Nanobody mutants against archaeal prefoldin subunit beta

Target, prefoldin subunit beta from Archaea: MEKISKELQEKIQHLQILEQNLQNLLMQKQAFQFELNETENALAEVKKTKEDIFKLVGSIMLKASKEEIEQELSQKKDILSLRTKSIEKQESQIREATEKLREEVLKKIK

Starting nanobody binder, numbered sequentially along the chain: QVQLVESGGGLVQAGGSLRLSCAASGSISSFSSMGWYRQAPGKQRELVAAISFGGRTYYADSVKGRFTLSRDNAKNTVYLQMNSLKPEDTAVYYCNVIDFFSYWGQGTQVTVSS

Co-folded model of the target and the binder:
């Protein structure tokens, strides 16, 4: 009959929490990467079009300045890039913590 | 601050249909995208369907032809019509809205029995 120590059980629970945090972070990363790509595509289209650009305000379409739209999309691109980089740093930190804790758990199993 | 309210989940037999809706409240940029992610037991969350602020729609290969995403911009609401449901579609479905920030709903359970 073998008992798992409270210390070992707490480390295993901590691993589960870290894995959940990693999954949530990766989903957030996917969402930001999706939106960054769409923002870059939209910015490219706005820069090359000669047609009027419209902006939805509530339920009404209003003619918009090309320059205003380019500035909004460029700002959005920059912010999404920064958020993606922040998420990547957090991902690296969680992966390091998980690896270290996994090694500690493996030592205790024996 | 943006709050998301999901509805329309439930239990359905294989081959059946469900319609999910997600209403967003608060200030949302004109350049926001909306969509649905799902997480099945023991699996990673995956993008199911999204509609970009430019009007392009995206579907995961596993749901193409069966799921249809639509958006009501006046109500800030996105709908996911799910037809020909399979047991492997069983998951918690999460609504997502993204502009400068990413907002998530609390999830709605969809269970497809064989």
């Amino acid at each position: 009959m073998e008992k798992i120590s409270k210390e070992l059980q707490e480390k295993i629970q901590h691993l589960q929490i870290l894995e959940q945090n990693l999954q949530n972070l990766l989903m957030q990363k996917q969402a930001f990467q999706f939106e960054l790509n769409e923002t870059e595509n939209a910015l490219a289209e706005v820069k090359k079009t000669k047609e009027d650009i419209f902006k939805l305000v509530g339920s009404i379409m209003l003619k918009a300045s090309k320059e205003e739209i380019e500035q909004e999309l460029s700002q959005k691109k920059d912010i999404l890039s920064l958020r993606t980089k922040s998420i990547e740093k957090q991902e690296s930190q969680i992966r390091e913590a998980t690896e270290k804790l996994r090694e500690e758990v493996l030592k205790k199993i024996k | 601050q943006v709050q998301l309210v999901e509805s329309g989940g439930g239990l359905v037999q294989a081959g059946g249909s469900l319609r999910l809706s997600c209403a967003a409240s608060g200030s949302i940029s004109s350049f926001s995208s909306m969509g649905w992610y799902r997480q099945a037991p023991g699996k990673q969350r995956e993008l199911v369907a999204a509609i970009s602020f430019g009007g392009r729609t995206y579907y995961a290969d596993s749901v193409k032809g069966r799921f249809t995403l639509s958006r009501d911009n006046a109500k800030n609401t996105v709908y996911l019509q799910m037809n020909s449901l399979k047991p492997e579609d069983t998951a918690v479905y999460y609504c997502n809205v993204i502009d400068f920030f990413s907002y998530w709903g609390q999830g709605t359970q969809v269970t497809v029995s064989s």

Binding was never measured, and every structure and outcome described here is a computed prediction.

The first mutant was Y58L, in CDR2. The binder's Y58 lay against target F34 and E38 and hydrogen-bonded to E38. After Y58L, the binder was predicted to hold the target more loosely than the incumbent, the starting design, did. The mutant could not be placed reliably on the target. Leucine has neither the ring nor the hydroxyl of tyrosine, and losing either may have mattered. Y58 stayed.

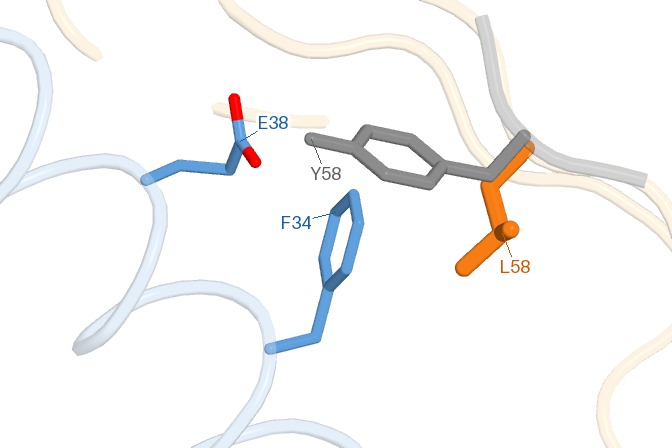
Y58L beside target F34 and E38, with the old side chain in gray, the new one in orange and target residues in blue. Dashes in these pictures mark polar contacts in a single prediction; the text goes by what most predictions agree on, which may be fewer bonds.

I98V shortened a CDR3 side chain that contacted target A31, F32 and E35. Judged against the incumbent, I98V conferred improved predicted binding. Valine touched the same residues, so the contacts did not explain the gain, though a branched hydrophobic side chain one carbon smaller may have fitted this helix face more easily. The mutant became the incumbent.

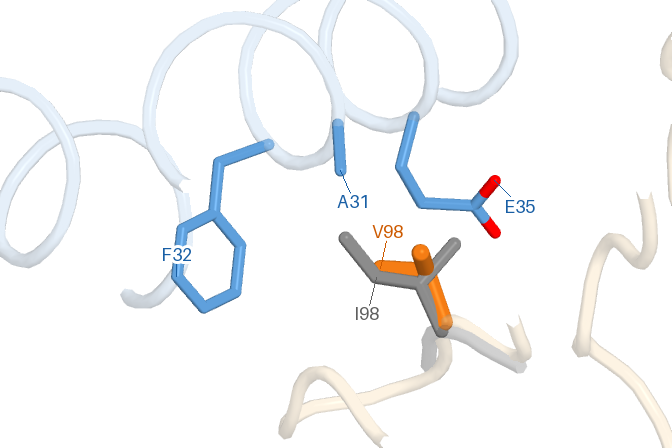
I98V with target A31, F32 and E35.

R56L+S102T changed the binder's R56, which formed a salt bridge from CDR2 to target E38, and its S102, which touched target F32 from CDR3. With this pair, predicted binding went down sharply. No dependable binding geometry emerged. Leucine cannot pair with a carboxylate, but the extra methyl of threonine could also have interfered, and the effects were not separable. Neither mutation was kept.

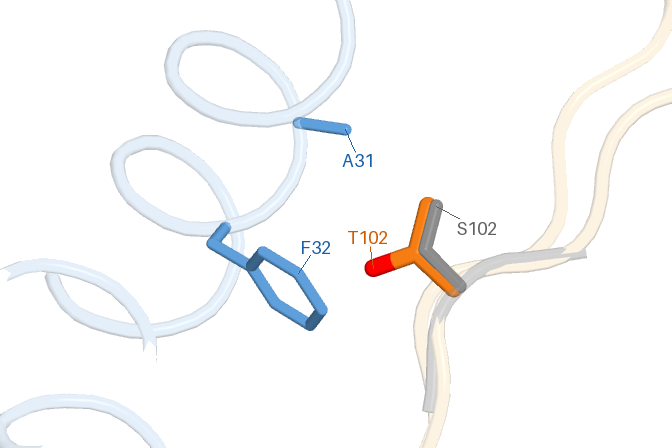
S102T near target A31 and F32, with the mutant laid onto the earlier design's pose.

S33T+V98I added a methyl to the binder's S33, a CDR1 residue hydrogen-bonded to target E35, and reversed the change at V98, which lay against target A31, F32 and E35. Relative to the incumbent, the pair greatly weakened the modelled association, and the complex was too uncertain to read contacts from. Isoleucine had already fared worse than valine, so the reversal probably contributed, while the share due to T33 was unknown. The incumbent stood.

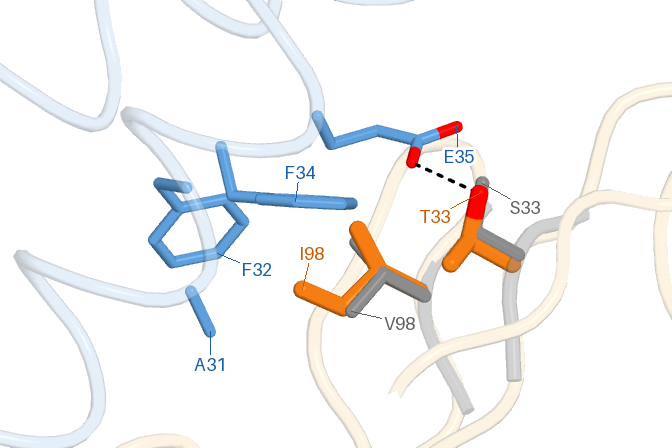
S33T+V98I with target A31, F32, F34 and E35.

D99I replaced a CDR3 aspartate that only grazed target E35, K76 and L80. In comparison to the incumbent, the binder carrying D99I showed a large loss of predicted affinity and was dropped. Its position on the target was unresolved. A bulky, branched hydrophobic residue may have been a poor match for a spot flanked by charged side chains, or may have changed the shape of the loop.

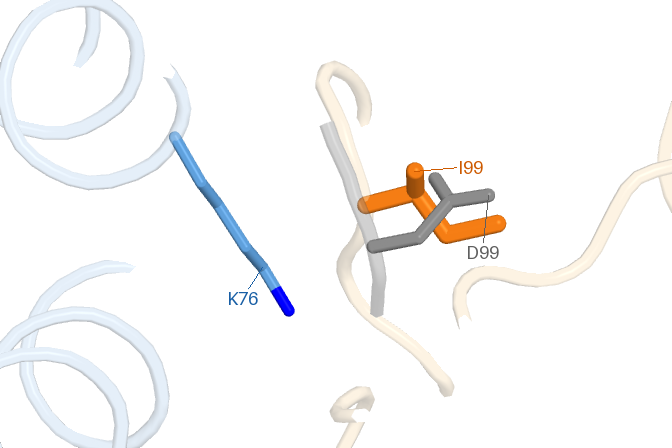
D99I next to target K76.

G54R+F100D altered CDR2 and CDR3 together. The binder's G54 had no consistent contact, while its F100 rested on target K76 and I79 and made a backbone hydrogen bond with R83. In the G54R+F100D mutant, the computed interaction was strengthened. R54 reached target E38, N41 and A42 and formed salt bridges with E38 and E45. D100 kept the I79 contact and the bond with R83. Elsewhere, binder S30 gained a hydrogen bond to the backbone of target L56, and binder F31 and S52 settled against target K76 and F34, respectively. Placing a positive charge by acidic residues and a negative one near basic residues plausibly helped, though neither mutation was tested alone. Both were carried forward.

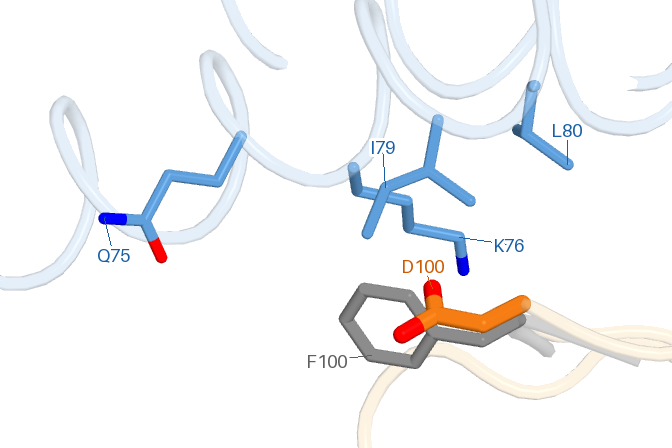
F100D among target Q75, K76, I79 and L80.

In F53W+N96T+D99Y, the best-connected residue replaced was the binder's F53, which nestled among target E35, E38, T39, A42 and L73. Binder N96 only skimmed target A31, and binder D99 sat at the edge of target E35, K76 and L80. After these mutations, the binder was predicted to grip less tightly than the incumbent. W53 retained only A42, T96 made no lasting contact, and Y99 spread over target F32, E35, K76 and L80. Tryptophan may have been too large for the phenylalanine's niche, although the other mutations could share the blame. The set was discarded.

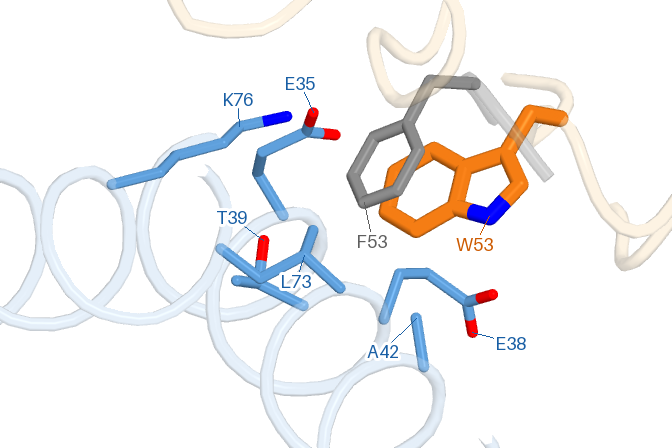
F53W with target E35, E38, T39, A42, L73 and K76.

F31Y+S33N+D99N came next. In CDR1, F31 lay against target I69, E72, L73 and K76, with a backbone hydrogen bond to K76, and S33 touched target F34 and bonded to E35. Binder D99 made only glancing contact with target E35, K76 and L80. Judged against the incumbent, the combination conferred greatly diminished predicted binding. No trustworthy complex was obtained. Both CDR1 side chains had grown, so crowding was one possible cause. None of the mutations was retained.

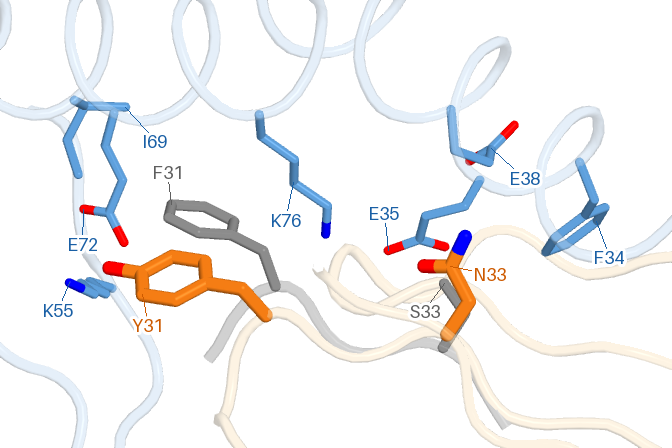
F31Y+S33N laid onto the earlier design's pose, with target F34, E35, E38, K55, I69, E72 and K76.

F31D+D100Y removed the binder's ring from target I69, E72, L73 and K76 and introduced one in place of D100, which contacted target I79 and R83. Predicted binding went down. D31 formed a salt bridge with target K76 but lost the ring's other contacts, while Y100 lay on target K76 and I79 and kept the backbone bond with R83. Binder F53 and N73 also parted from target L73 and L56, respectively. The new contacts apparently did not repay the lost nonpolar packing, and the incumbent remained.

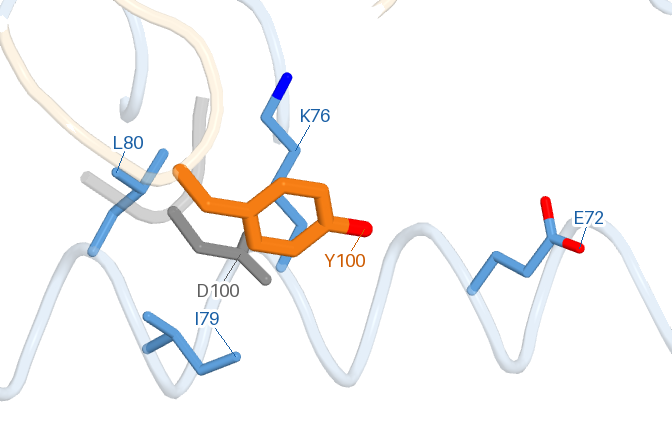
D100Y with target E72, K76, I79 and L80.

S33T+D99S+S102Q exchanged polar residues for other polar ones. Binder S33 contacted target F34 and E35, binder D99 brushed target E35, K76 and L80, and binder S102 touched target F32. Relative to the incumbent, the combination strengthened the predicted association. T33 and S99 reproduced the contacts of their predecessors, and Q102 kept F32 while adding a hydrogen bond to the backbone of target Q28. Binder R56 now also leaned on target F34 and E38, although framework Y37 and R45 lost some contacts. The longer reach of glutamine was a plausible contributor, but it was not isolated. Threonine at 33 was evidently acceptable in this setting. This mutant became the incumbent.

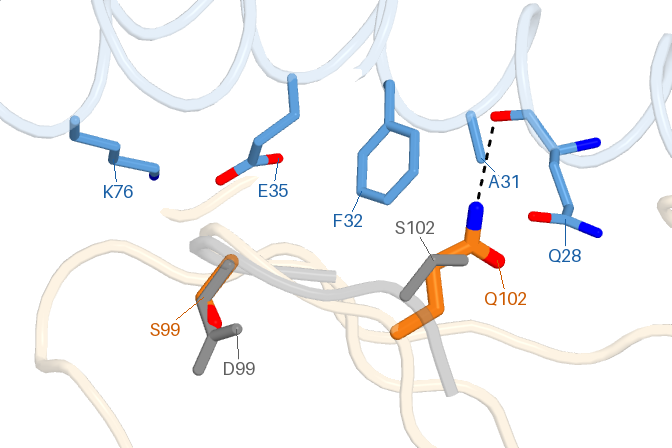
D99S+S102Q with target Q28, A31, F32, E35 and K76.

F31A+S99N cut back the binder's ring that covered target I69, E72, L73 and K76, and enlarged its S99, which scarcely reached target E35, K76 and L80. In comparison to the incumbent, this binder showed a loss of computed affinity. A31 only grazed K76, and N99 stayed as peripheral as serine had been. Contacts shifted elsewhere too, with binder R54 leaving target N41. The missing ring seemed the likelier cause, since a methyl group cannot cover the same surface. The mutant was set aside.

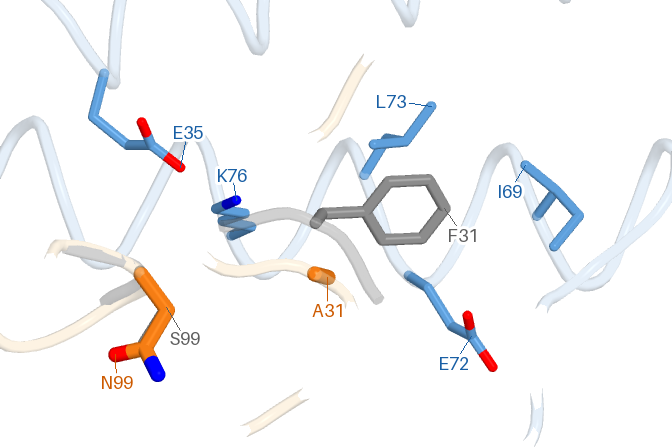
F31A+S99N with target E35, I69, E72, L73 and K76.

F31E+S32N+F101K again took the binder's F31 off target I69, E72, L73 and K76. It also changed binder S32, in light contact with target E35 and K76, and binder F101, in light contact with target F32 and R83. In this mutant, the modelled interaction was severely weakened. E31 held only the backbone bond to K76, N32 and K101 remained marginal, and binder F53 lost its hold on target E35, E38 and A42. Glutamate near target E72 and lysine near target R83 may each have met charge repulsion, on top of the lost packing. The incumbent was unchanged.

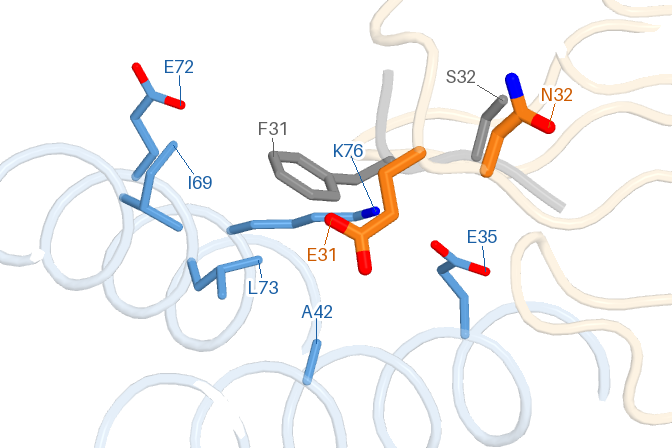
F31E+S32N with target E35, A42, I69, E72, L73 and K76.

R56N+D100E+F101L replaced binder R56, which lay on target F34 and E38 and formed a salt bridge with the latter. In CDR3, D100 had contacted target I79 and R83, and F101 had brushed target F32 and R83. After these mutations, the binder was expected to hold on about as tightly as the incumbent. N56 touched and hydrogen-bonded to E38, E100 added target K76 to the existing contacts, and L101 settled against R83. A neutral hydrogen-bond donor could apparently stand in for the salt bridge, unless the CDR3 changes offset a loss. The mutations were not adopted.

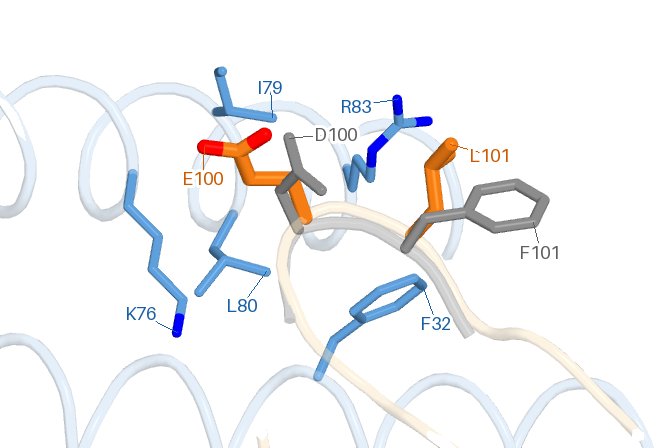
D100E+F101L with target F32, K76, I79, L80 and R83.

F31D+R54Y+D100S involved every CDR. Binder F31 had covered target I69, E72, L73 and K76, binder R54 had engaged target E38, N41 and A42, and binder D100 had met target I79 and R83. Judged against the incumbent, the set conferred essentially no change in predicted binding. D31 made both a salt bridge and a backbone bond with K76, Y54 lay on E38 and A42 and hydrogen-bonded to E38, and S100 kept only the backbone bond with R83. Binder L47 and A50 picked up target F34, while some other contacts lapsed. The ring at 31 was thus dispensable here, perhaps because these rearrangements compensated. The incumbent was kept.

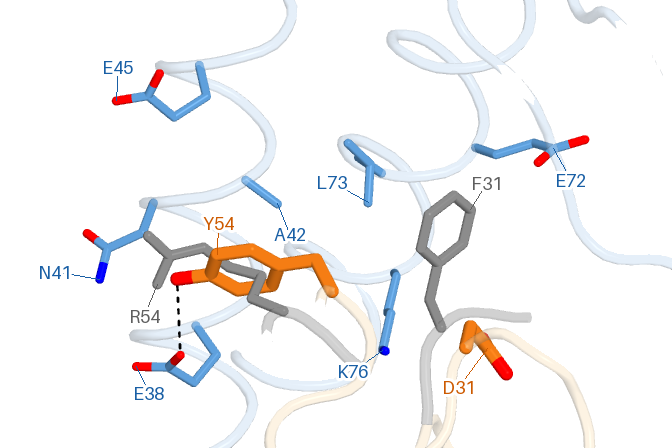
F31D+R54Y with target E38, N41, A42, E45, E72, L73 and K76.

T33R+S99L+Q102V changed binder T33, which touched target F34 and bonded to E35, and binder S99, on the fringe of target E35, K76 and L80. It also replaced binder Q102, which lay on target F32 and bonded to the Q28 backbone. Computed binding went down steeply. R33 stretched across target A31, F34 and E35, now with a backbone bond to E35. L99 only skimmed target F32 and L80, and V102 touched Q28 and F32 without a hydrogen bond. Binder F31 slipped off target I69 and E72. Extra bulk at 33 and 99 may have displaced the loops, and the lost bond at 102 may have added to the cost. The mutant was rejected.

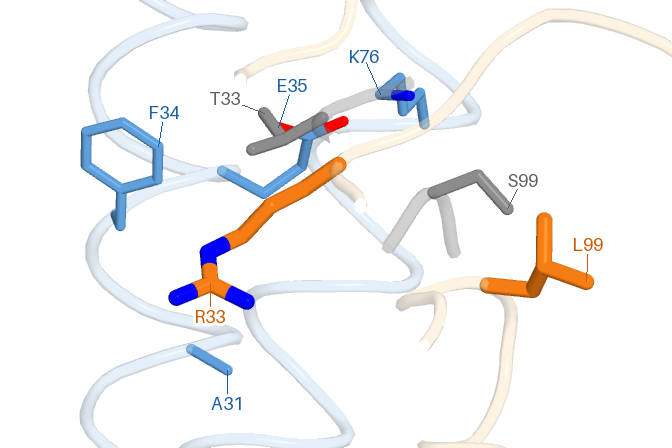
T33R+S99L with target A31, F34, E35 and K76.

T33K alone replaced the binder's threonine that sat against target F34 and hydrogen-bonded to E35. Relative to the incumbent, T33K greatly weakened the predicted association and was not kept. The binder found no well-defined position. Although lysine complements the charge of E35, the result suggested that this site had room only for a short side chain, in line with the mutants containing N33 or R33.

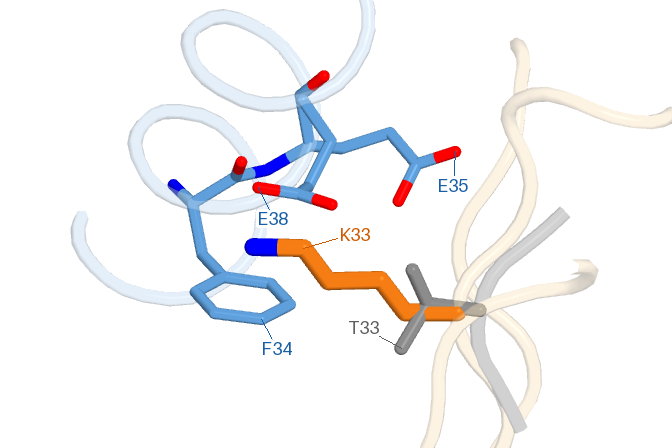
T33K laid onto the earlier design's pose, with target F34, E35 and E38.

F31S+D100S put serines in place of binder F31, which contacted target I69, E72, L73 and K76, and binder D100, which contacted target I79 and R83. In comparison to the incumbent, this binder showed a large loss of modelled affinity. S31 retained just the backbone bond to K76, S100 had no persistent contact, and binder Q102 came away from target Q28 and F32. Serine at 100 had been tolerated alongside D31 and Y54, so the difference may have been that S31 offered neither a ring nor a charge, or that Y54 was absent. The incumbent stayed.

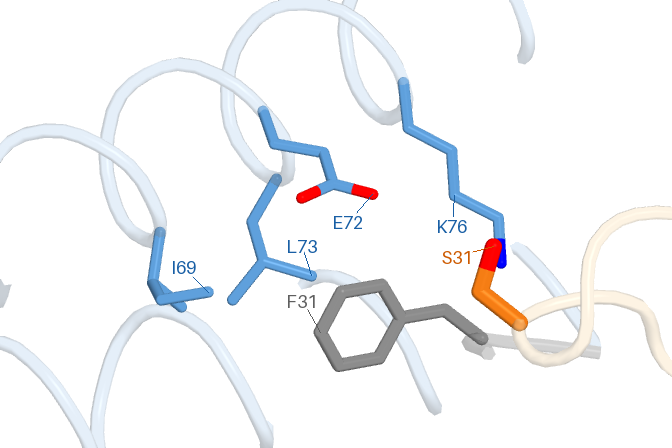
F31S with target I69, E72, L73 and K76.

T33K+R54T changed binder T33, the partner of target F34 and E35, together with binder R54, which ran along target E38, N41 and A42 and formed a salt bridge with E38. In the T33K+R54T mutant, the predicted interaction was greatly weakened, and no reliable arrangement of the complex was found. T33K alone had caused a large loss and was probably enough here, so the cost of shortening R54 could not be judged. Neither mutation was carried forward.

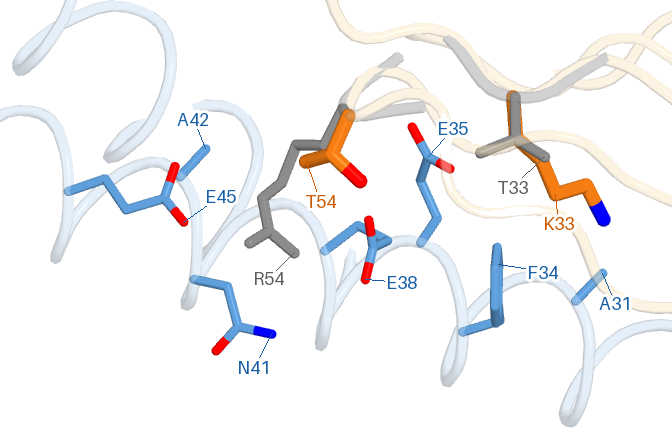
T33K+R54T laid onto the earlier design's pose, with target A31, F34, E35, E38, N41, A42 and E45.

The best design overall was the last incumbent, S33T+G54R+I98V+D99S+F100D+S102Q. It was predicted to bind far better than the starting nanobody, with moderate confidence in the modelled interface.

Final sequence: QVQLVESGGGLVQAGGSLRLSCAASGSISSFSTMGWYRQAPGKQRELVAAISFRGRTYYADSVKGRFTLSRDNAKNTVYLQMNSLKPEDTAVYYCNVVSDFQYWGQGTQVTVSS

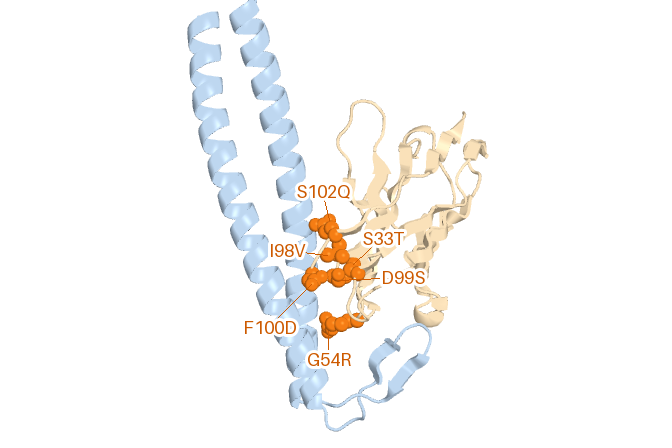
The whole final complex, with the target in pale blue, the binder in pale orange and side chains that differ from the start as orange spheres.

The predictions favored a binder that met the target's acidic helix face, around E35 and E38, with hydrogen-bond donors and positive charge where there was room. Binder position 33 did best with a short hydroxyl side chain, serine or threonine, directed at target E35. Arginines at binder 54 and 56 paired with target E38, although tyrosine at 54 and asparagine at 56 were tolerated in combinations where they still bonded to it. The predictions also favored keeping the binder's F53 and Y58.

On the neighboring surfaces, they favored phenylalanine at binder 31 against target I69 and L73, and valine over isoleucine at binder 98 beside target F32. The best CDR3 also had a small polar residue at 99, aspartate at 100 near target I79 and R83, and glutamine at 102 reaching the backbone of target Q28, though these choices were only tested in groups. The clearest things to avoid in the binder were lysine at 33, isoleucine at 99 and leucine at 58. Combined mutants also argued against other large residues at 33 or 99, tryptophan at 53, leucine at 56, and removing the ring at 31 without compensating contacts.